Student: A methionine on one of the target's helices offers a flexible, oily side chain among polar neighbours. How does a nanobody fit a site like that? The target is 5-carboxymethyl-2-hydroxymuconate Delta-isomerase from Gammaproteobacteria.

Target sequence: MPHCIVEYSANLNGQALVDLVHQGALASELFQAQGSDIKVRAIPYSEFKTGSVDISFIHVTMRILSGRNDEQKTMLTQRVLMQLQTLIKVDCSLSVEVVDIDRETYSKVVV

Starting nanobody: QVQLAESGGGLVQAGGSLRLSCAASGRTDSLIGMGWFRQAPGKERDFVAGIDLKWEGLYYADSVKGRFTITRDNYKNTLYLQMDSLKPEDTAVYYCKGLERVGGPHEFWAVWGQGTLVTVSS

Here is the predicted structure of the unmutated complex.
């Protein structure tokens, strides 16, 4: 049940990033086949600094239910990263991380 | 670190085919992904096709799906782009891109080749 949060520098196209992250998560095959449970949202930042040279950034937090091993998590982050690469040509810092959601304390309903 | 060298560009008539090569040398075991981008005159560099080297995921721009095929020869550390059914709008300089592992365990840096020109005449 992934919740994916895209933080990005405001000069980038947030909706395009949302679509790419969803496609990368779907391509991992760790979730339902049609991606009905994959939720992606984005928040732009107008104020940021990216090291000694100010370049664009994208940081994705993939919050997923616990239980996957490190190889599965690495595959997930790298598939999402590869999708983001299709839009981003130069001058961008891209990073993707996984954060486990505790299965025992997670609650969800779709109405 | 990793060096990339493209070859195989040239002049071809519409409907024709070309095969581009990208030879990787140096620390090639540090690559996790490779791909092709292209830049038409006066335009920005656009994604064409890519491959995830560990899990072999394939990625194609919509404009080339069904016409272009990306493949890799692990023994030669060479990435190929088979371009079929070429159109004049495919005219561009084609660049090979690699993602090279550097620094921390999952930190990567983009490396680019110098490009090879493809011209598709009508």
């Amino acid at each position: 049940m992934p919740h994916c949060i895209v933080e990005y520098s405001a000069n980038l196209n947030g909706q395009a990033l949302v679509d790419l992250v969803h496609q990368g998560a779907l391509a991992s095959e760790l979730f339902q086949a049609q991606g009905s449970d994959i939720k992606v949202r984005a928040i732009p930042y107008s104020e940021f600094k990216t090291g000694s040279v100010d370049i664009s950034f994208i940081h994705v937090t993939m919050r997923i239910l616990s239980g996957r091993n490190d190889e599965q998590k690495t595959m997930l982050t790298q598939r999402v990263l590869m999708q983001l690469q299709t839009l981003i040509k130069v001058d961008c810092s891209l990073s993707v991380e996984v954060v486990d959601i505790d299965r025992e304390t997670y609650s969800k309903v779709v109405v | 670190q990793v060096q990339l060298a493209e070859s195989g560009g040239g002049l071809v008539q519409a409907g024709g085919s070309l095969r581009l090569s990208c030879a990787a040398s140096g620390r090639t075991d540090s690559l996790i992904g490779m791909g092709w981008f292209r830049q038409a005159p006066g335009k920005e560099r656009d994604f064409v096709a890519g491959i995830d080297l560990k899990w072999e995921g394939l990625y194609y721009a919509d404009s080339v799906k069904g016409r272009f095929t990306i493949t890799r020869d692990n023994y030669k550390n060479t990435l190929y782009l088979q371009m079929d059914s070429l159109k004049p709008e495919d005219t561009a300089v084609y660049y090979c891109k690699g993602l090279e592992r550097v620094g921390g365990p999952h930190e990567f840096w983009a490396v680019w080749g110098q490009g090879t020109l493809v011209t598709v005449s009508s």

Tutor: Every structure and binding outcome here is a computer prediction, not a measurement. Numbering runs sequentially along each chain, with no antibody scheme, which makes that methionine Met82.

At the start, the binder's CDR2 loop lays Tyr59 against the target's Met82 and Gln83, and Trp55 against its Thr74, Met75 and Gln78. From CDR3, Phe108 meets the target's Leu81, while Lys97 and Leu99 meet its Gln85. In the framework, Phe47 rests on the target's Thr86, and Glu44 and Asp46 form salt bridges with its Lys89.

Student: What does Thr28Val do in the binder's CDR1?

Tutor: Predicted binding stays about the same, so the starting design remains the incumbent, the best so far and the basis for each trial. The edit swaps a hydroxyl for a methyl, but neither side chain keeps a lasting contact with the target.

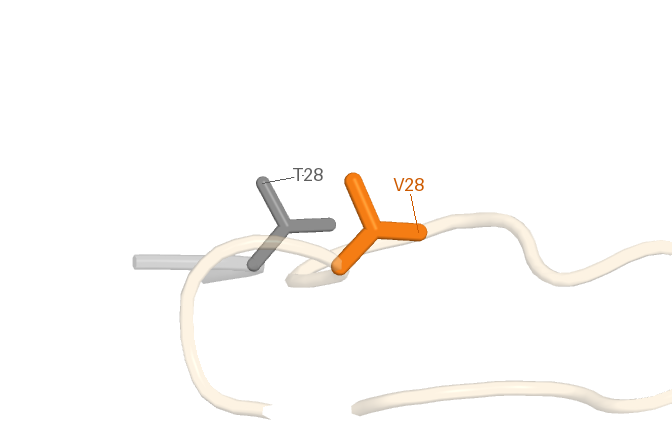
Thr28Val, with the old side chain gray and the new one orange; target residues, blue in these close-ups, are too distant to appear here. Each close-up shows one of several predicted models, with close polar atoms joined by dashes; the description keeps to bonds found in a majority of the models.

Student: And Gly33Leu, in the same loop?

Tutor: It makes no appreciable difference to predicted binding and is not kept. Glycine only grazes the target's Met82, whereas leucine sits against it. The binder's Phe47 also reaches Met82, and its Asp52 gains a salt bridge with the target's Arg79. The contacts do not explain why these additions bring no gain.

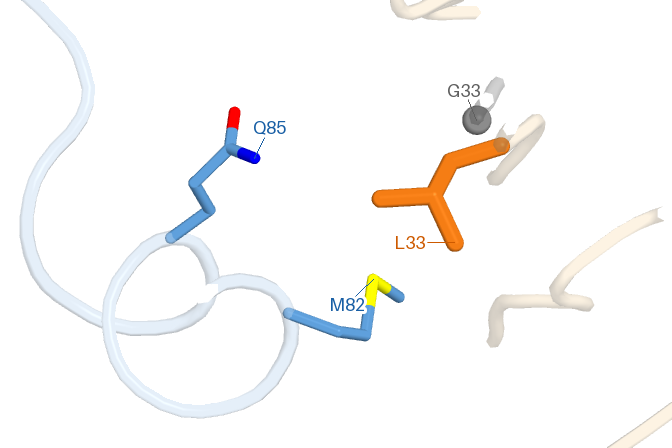
Gly33Leu beside the target's Met82 and Gln85.

Student: What about Gly57Tyr in CDR2?

Tutor: This edit is predicted to strengthen binding, and it joins the incumbent. Glycine hardly reaches the target's Arg79, but tyrosine lies against both that residue and the target's Ala27. The ring probably helps by covering alanine's methyl group and the hydrocarbon stretch of arginine.

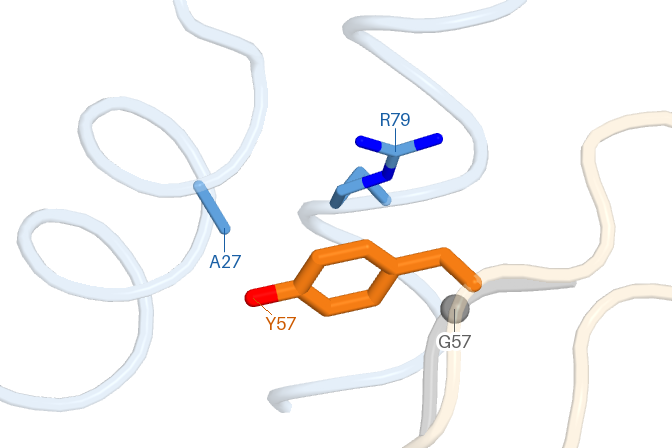
Gly57Tyr with the target's Ala27 and Arg79.

Student: How does Tyr59Glu fare?

Tutor: It is predicted to weaken binding, so tyrosine stays. Glutamate makes a hydrogen bond to the target's Gln83 but gives up the ring's packing against Met82 and Gln83. A polar link seems a poor exchange for covering the methionine.

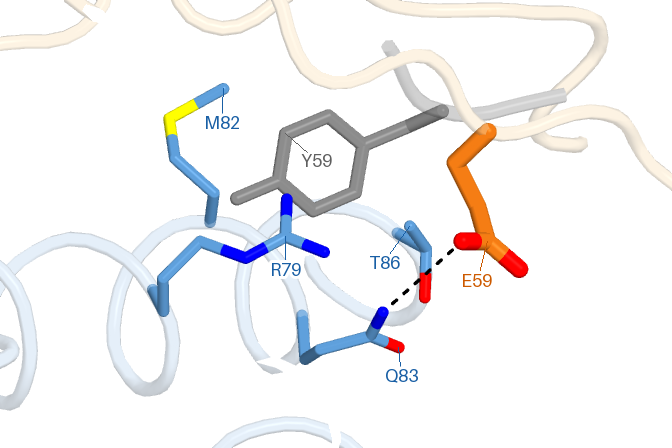
Tyr59Glu among the target's Arg79, Met82, Gln83 and Thr86.

Student: And Tyr59Trp?

Tutor: Tryptophan is predicted to strengthen binding and is carried forward. On the target, it keeps contact with Met82, extends to Arg79 and hydrogen-bonds to Gln83. Its indole offers a broad nonpolar face along with an NH donor, plausibly combining what tyrosine and glutamate each provide.

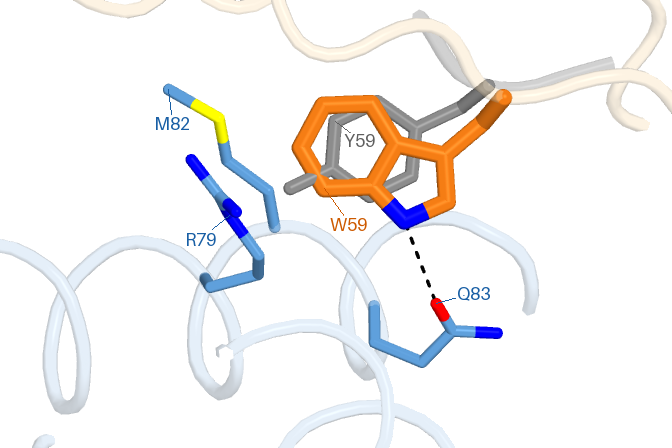
Tyr59Trp with the target's Arg79, Met82 and Gln83.

Student: What happens with Ile32Asp + Tyr57Val + Leu99Ile, one edit in each CDR?

Tutor: Together they are predicted to weaken binding greatly, and the incumbent stands. Beforehand, Ile32 touches the target's Met82, Tyr57 its Ala27 and Arg79, and Leu99 its Met82 and Gln85. The edited binder cannot be placed reliably, so its contacts are unknown. A charge beside methionine, a lost ring or altered branching could each contribute.

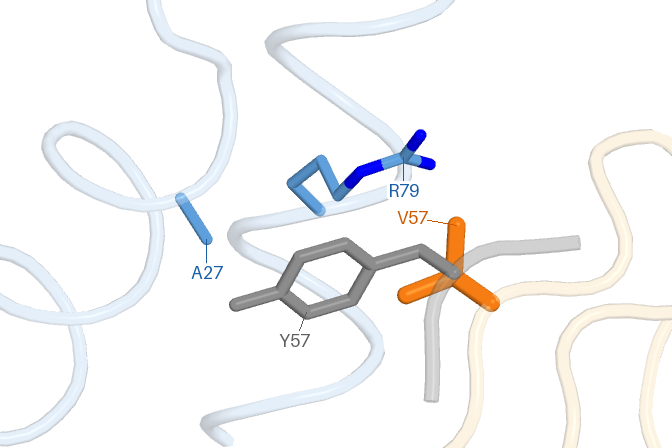
Tyr57Val with the target's Ala27 and Arg79.

Student: And Lys54Asp + Gly104Arg + His106Arg?

Tutor: This set is predicted to strengthen binding, and all three enter the incumbent. In CDR2, position 54 trades a salt bridge with the target's Glu71 for a hydrogen bond to its Gln78. In CDR3, Arg106 retains histidine's hydrogen bond to Gln78 and also leans on the target's Thr74, while position 104 has no stable partner before or after.

Elsewhere, the binder's Ile32 gains packing against Gln78 and its Asp52 a hydrogen bond to it. Framework Phe37 moves from the target's Lys89 to Thr86, Trp55 loses its hydrogen bond to Glu71, and Trp59 leaves Arg79. Glutamine's amide both donates and accepts hydrogen bonds, so surrounding Gln78 may be what helps, though this trial alone credits no single edit.

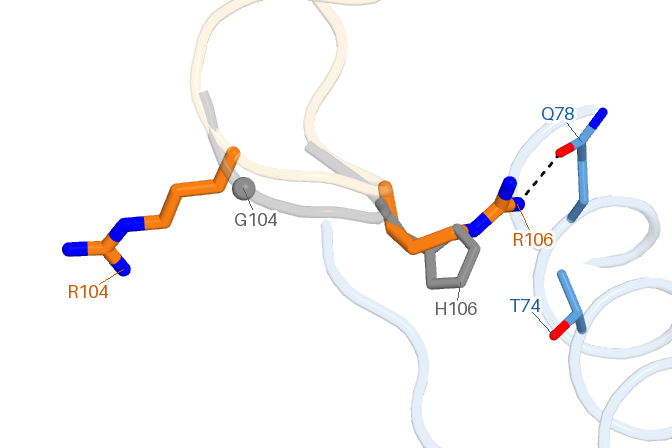
His106Arg and Gly104Arg with the target's Thr74 and Gln78.

Student: What comes of Trp55Phe + Glu56Asp + Pro105Asp?

Tutor: Predicted binding is essentially unchanged, and the edits are dropped. Phenylalanine covers the target's Thr74, Met75 and Gln78 as tryptophan does, suggesting that a smaller ring can serve. Binder positions 56 in CDR2 and 105 in CDR3 have no persistent target contact in either form.

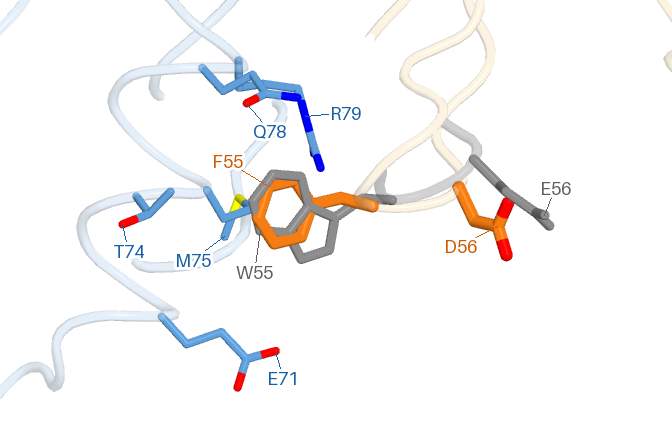
Trp55Phe and Glu56Asp near the target's Glu71, Thr74, Met75, Gln78 and Arg79.

Student: And Trp55Phe + Trp59Tyr + Phe108Tyr?

Tutor: That combination is predicted to weaken binding sharply, so it is set aside. Phe55 holds the target's Met75 and Gln78 but not Thr74. Tyr59 keeps the target's Met82 and Gln83, loses Thr86 and hydrogen-bonds to Arg79. Tyr108 still meets the target's Leu81, and Lys97 gains a hydrogen bond to the target's backbone at Ile88. Since Phe55 is tolerated in the previous trial, suspicion leans toward the other edits, but neither is isolated.

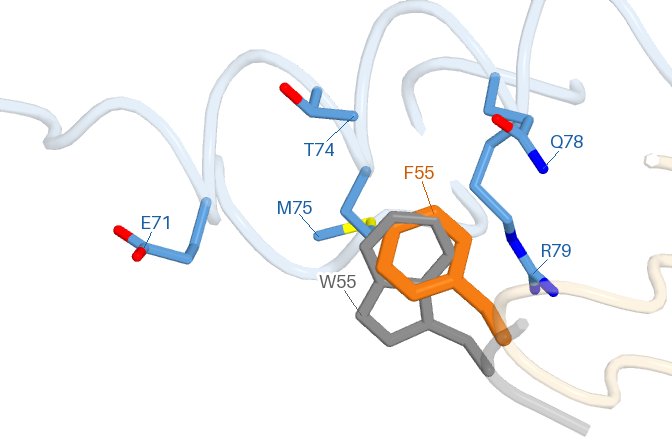
Trp55Phe near the target's Glu71, Thr74, Met75, Gln78 and Arg79.

Student: What if Arg106His restores the histidine?

Tutor: The reversal is predicted to weaken binding, and arginine stays. Histidine here touches the target's Thr74 but lacks the hydrogen bond to Gln78. Arginine's longer reach probably lets it serve both.

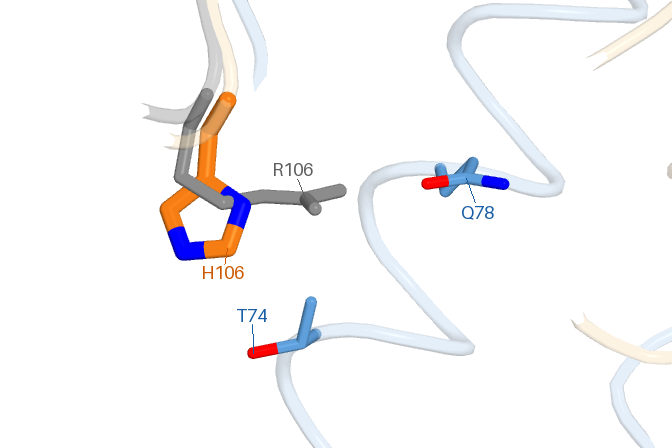
Arg106His with the target's Thr74 and Gln78.

Student: How about Phe108Leu?

Tutor: Predicted binding weakens greatly, so Phe108 remains. Both side chains rest on the target's Leu81, and the contacts alone do not account for the loss. A broad, flat ring may fit there in a way that branched leucine cannot.

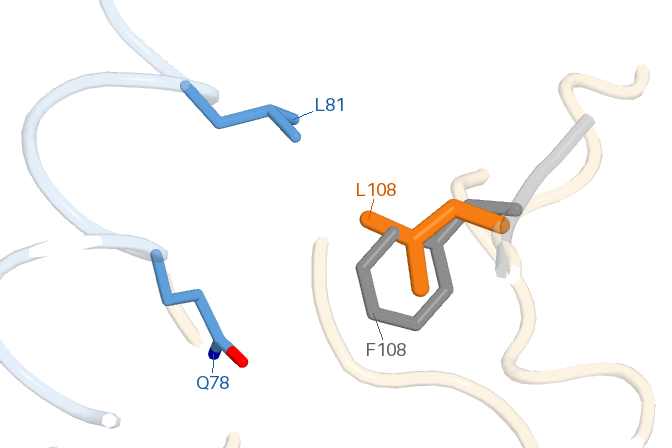
Phe108Leu with the target's Gln78 and Leu81.

Student: What does Asp54Lys do on its own?

Tutor: Restoring lysine is predicted to weaken binding severely, and it is rejected. Position 54 loses its hydrogen bond to the target's Gln78 and finds no steady replacement. The binder's Ile32, Asp52 and Trp59 lose packing against Met82, Gln78 and Gln83, respectively. The earlier contacts of its Phe37 with Lys89, Trp55 with Glu71 and Trp59 with Arg79 return without compensating. Aspartate appears to help seat the surrounding residues.

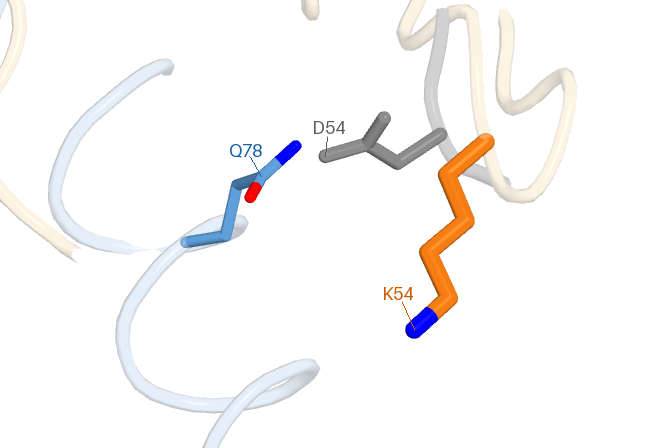
Asp54Lys beside the target's Gln78.

Student: And Asp54Tyr?

Tutor: It too is predicted to weaken binding greatly, leaving Asp54 in place. Tyrosine merely brushes the target's Glu71, and the hydrogen bond to Gln78 disappears. Again the binder's Ile32 comes off Met82 and its Asp52 stops packing against Gln78. This spot seems suited to a short hydrogen-bond acceptor.

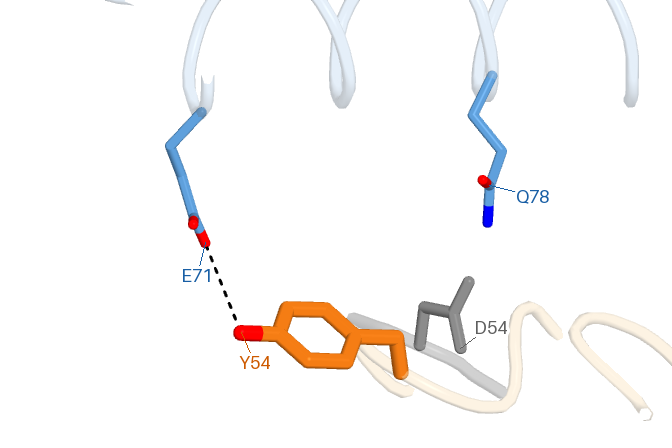
Asp54Tyr with the target's Glu71 and Gln78.

Student: What is the effect of Tyr57Glu?

Tutor: Binding is predicted to weaken, so the incumbent keeps Tyr57. Glutamate lies along the target's Arg79 and forms a salt bridge with it, but loses the target's Ala27. The ring's wider coverage is apparently worth more than a charge pair that must compete with water.

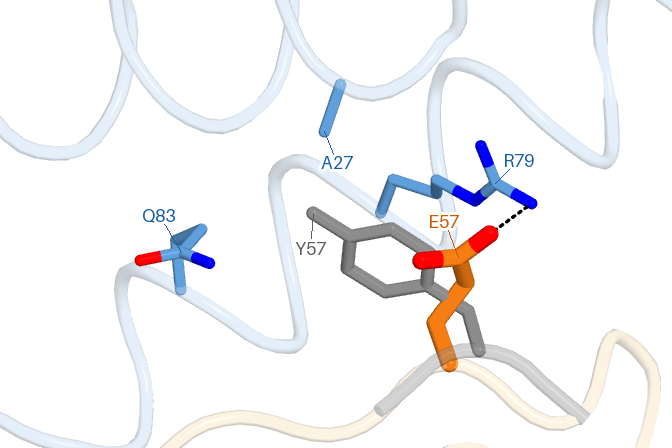
Tyr57Glu with the target's Ala27, Arg79 and Gln83.

Student: How does Gly33Asp + Asp54Asn + Phe108Trp turn out?

Tutor: The trio is predicted to weaken binding by a wide margin, and none is kept. Asp33 gains a hydrogen bond to the target's Gln78 and packing against Met82, but Asn54 loses its hold on Gln78, and Trp108 only skims Gln78 and Leu81. The binder's Asp52 also releases Gln78 and its Ile32 leaves Met82, while Phe37 regains the target's Lys89. Either the disturbed polar cluster or the bulkier ring could be responsible.

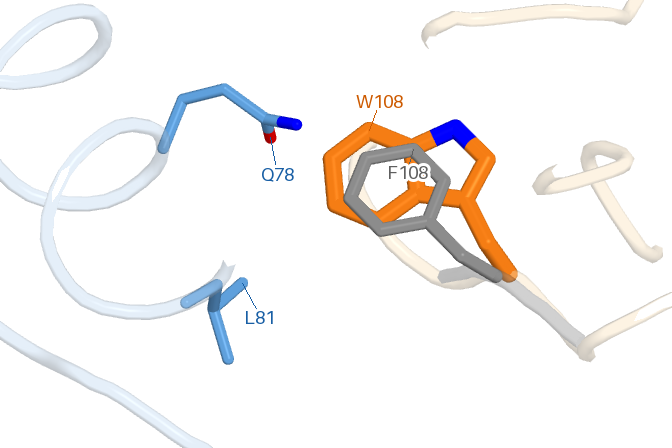
Phe108Trp with the target's Gln78 and Leu81.

Student: What about Arg106Ser?

Tutor: Serine is predicted to weaken binding and is not adopted. Arginine's contacts with the target's Thr74 and Gln78 vanish, and the binder's Trp59 slips off Gln83. Serine can form hydrogen bonds but is probably too short to do so across this gap.

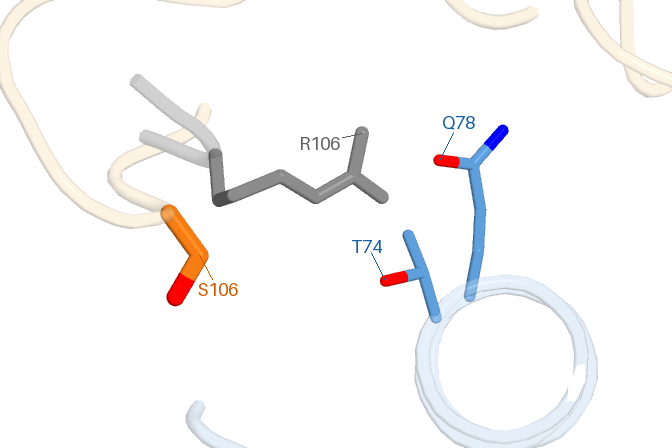
Arg106Ser with the target's Thr74 and Gln78.

Student: And Ile32Asn + Asp52Tyr + Trp55Asn?

Tutor: These edits are predicted to weaken binding heavily, so the incumbent holds. Asn32 keeps the target's Gln78 but loses Met82. In CDR2, Tyr52 stays on Met82 but leaves Gln78 for the target's Arg79, packing there and hydrogen-bonding to its backbone. Asn55 exchanges the ring's packing for a hydrogen bond to Arg79. The binder's Asp54 also loses Gln78, and its Trp59 and Leu99 lose Met82. Uncovering the methionine is a plausible cost, though the edits cannot be separated.

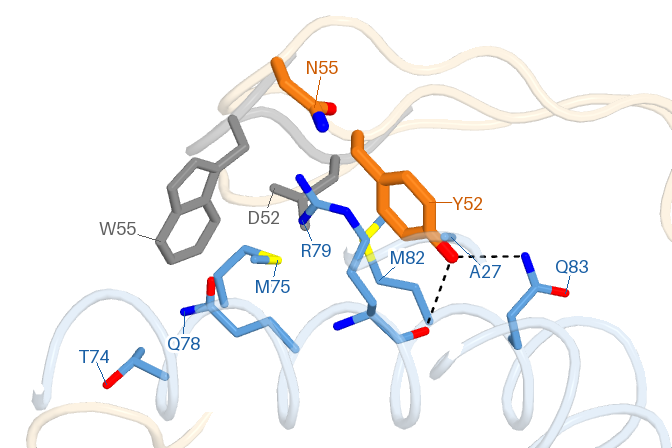
Asp52Tyr and Trp55Asn with target residues including Thr74, Met75, Gln78, Arg79 and Met82.

Student: What does Asp54Thr + Trp59Tyr + Val102Ile give?

Tutor: It is predicted to weaken binding and is not carried forward. Thr54 preserves the hydrogen bond to the target's Gln78. Tyr59 keeps the target's Met82 and Gln83 and hydrogen-bonds to Arg79, but loses Thr86. Position 102 in CDR3 has no steady contact either way. The binder's Ile32 and Leu99 come off Met82, and its Tyr57 off Ala27, so thinner packing may explain the combined result.

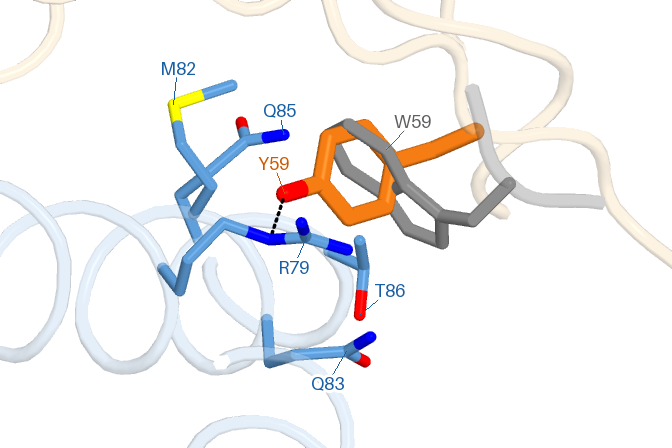
Trp59Tyr among the target's Arg79, Met82, Gln83, Gln85 and Thr86.

Student: Which design comes out best overall?

Tutor: The one carrying Lys54Asp + Gly57Tyr + Tyr59Trp + Gly104Arg + His106Arg. It is predicted to bind far more strongly than the start, and its interface is modelled with confidence.

Final sequence: QVQLAESGGGLVQAGGSLRLSCAASGRTDSLIGMGWFRQAPGKERDFVAGIDLDWEYLWYADSVKGRFTITRDNYKNTLYLQMDSLKPEDTAVYYCKGLERVGRPREFWAVWGQGTLVTVSS

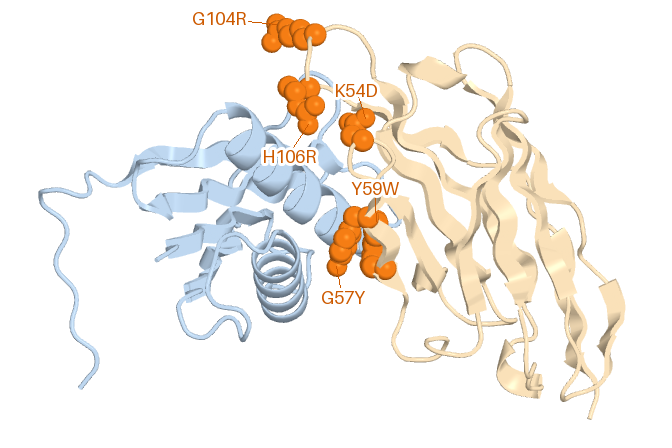
The whole final complex, with the target pale blue, the binder pale orange and the side chains that differ from the start as orange spheres.

Student: So what does this target want from a binder?

Tutor: The predictions favor nonpolar cover over the target's Met82 and hydrogen-bond partners around its Gln78. On the binder, that means tryptophan at 59, with Ile32 and Leu99 sharing the methionine, and a short aspartate at 54 and a long arginine at 106 joining Asp52 at the glutamine. They also favor tyrosine at 57 over the target's Ala27 and Arg79, and phenylalanine at 108 on its Leu81. At 55, a ring covers the target's Thr74 and Met75, and phenylalanine can apparently stand in for tryptophan in some settings.

The binder's Lys97 holds Gln85, its Phe37 and Phe47 rest on Thr86, and its Arg45 makes a backbone hydrogen bond to Lys89, though no trial edits these positions. Arg104 has no demonstrated role of its own.

The predictions argue against lysine or tyrosine at 54, shorter residues at 106, leucine at 108, and trading the rings at 57 or 59 for glutamate, even when that buys a salt bridge or a hydrogen bond.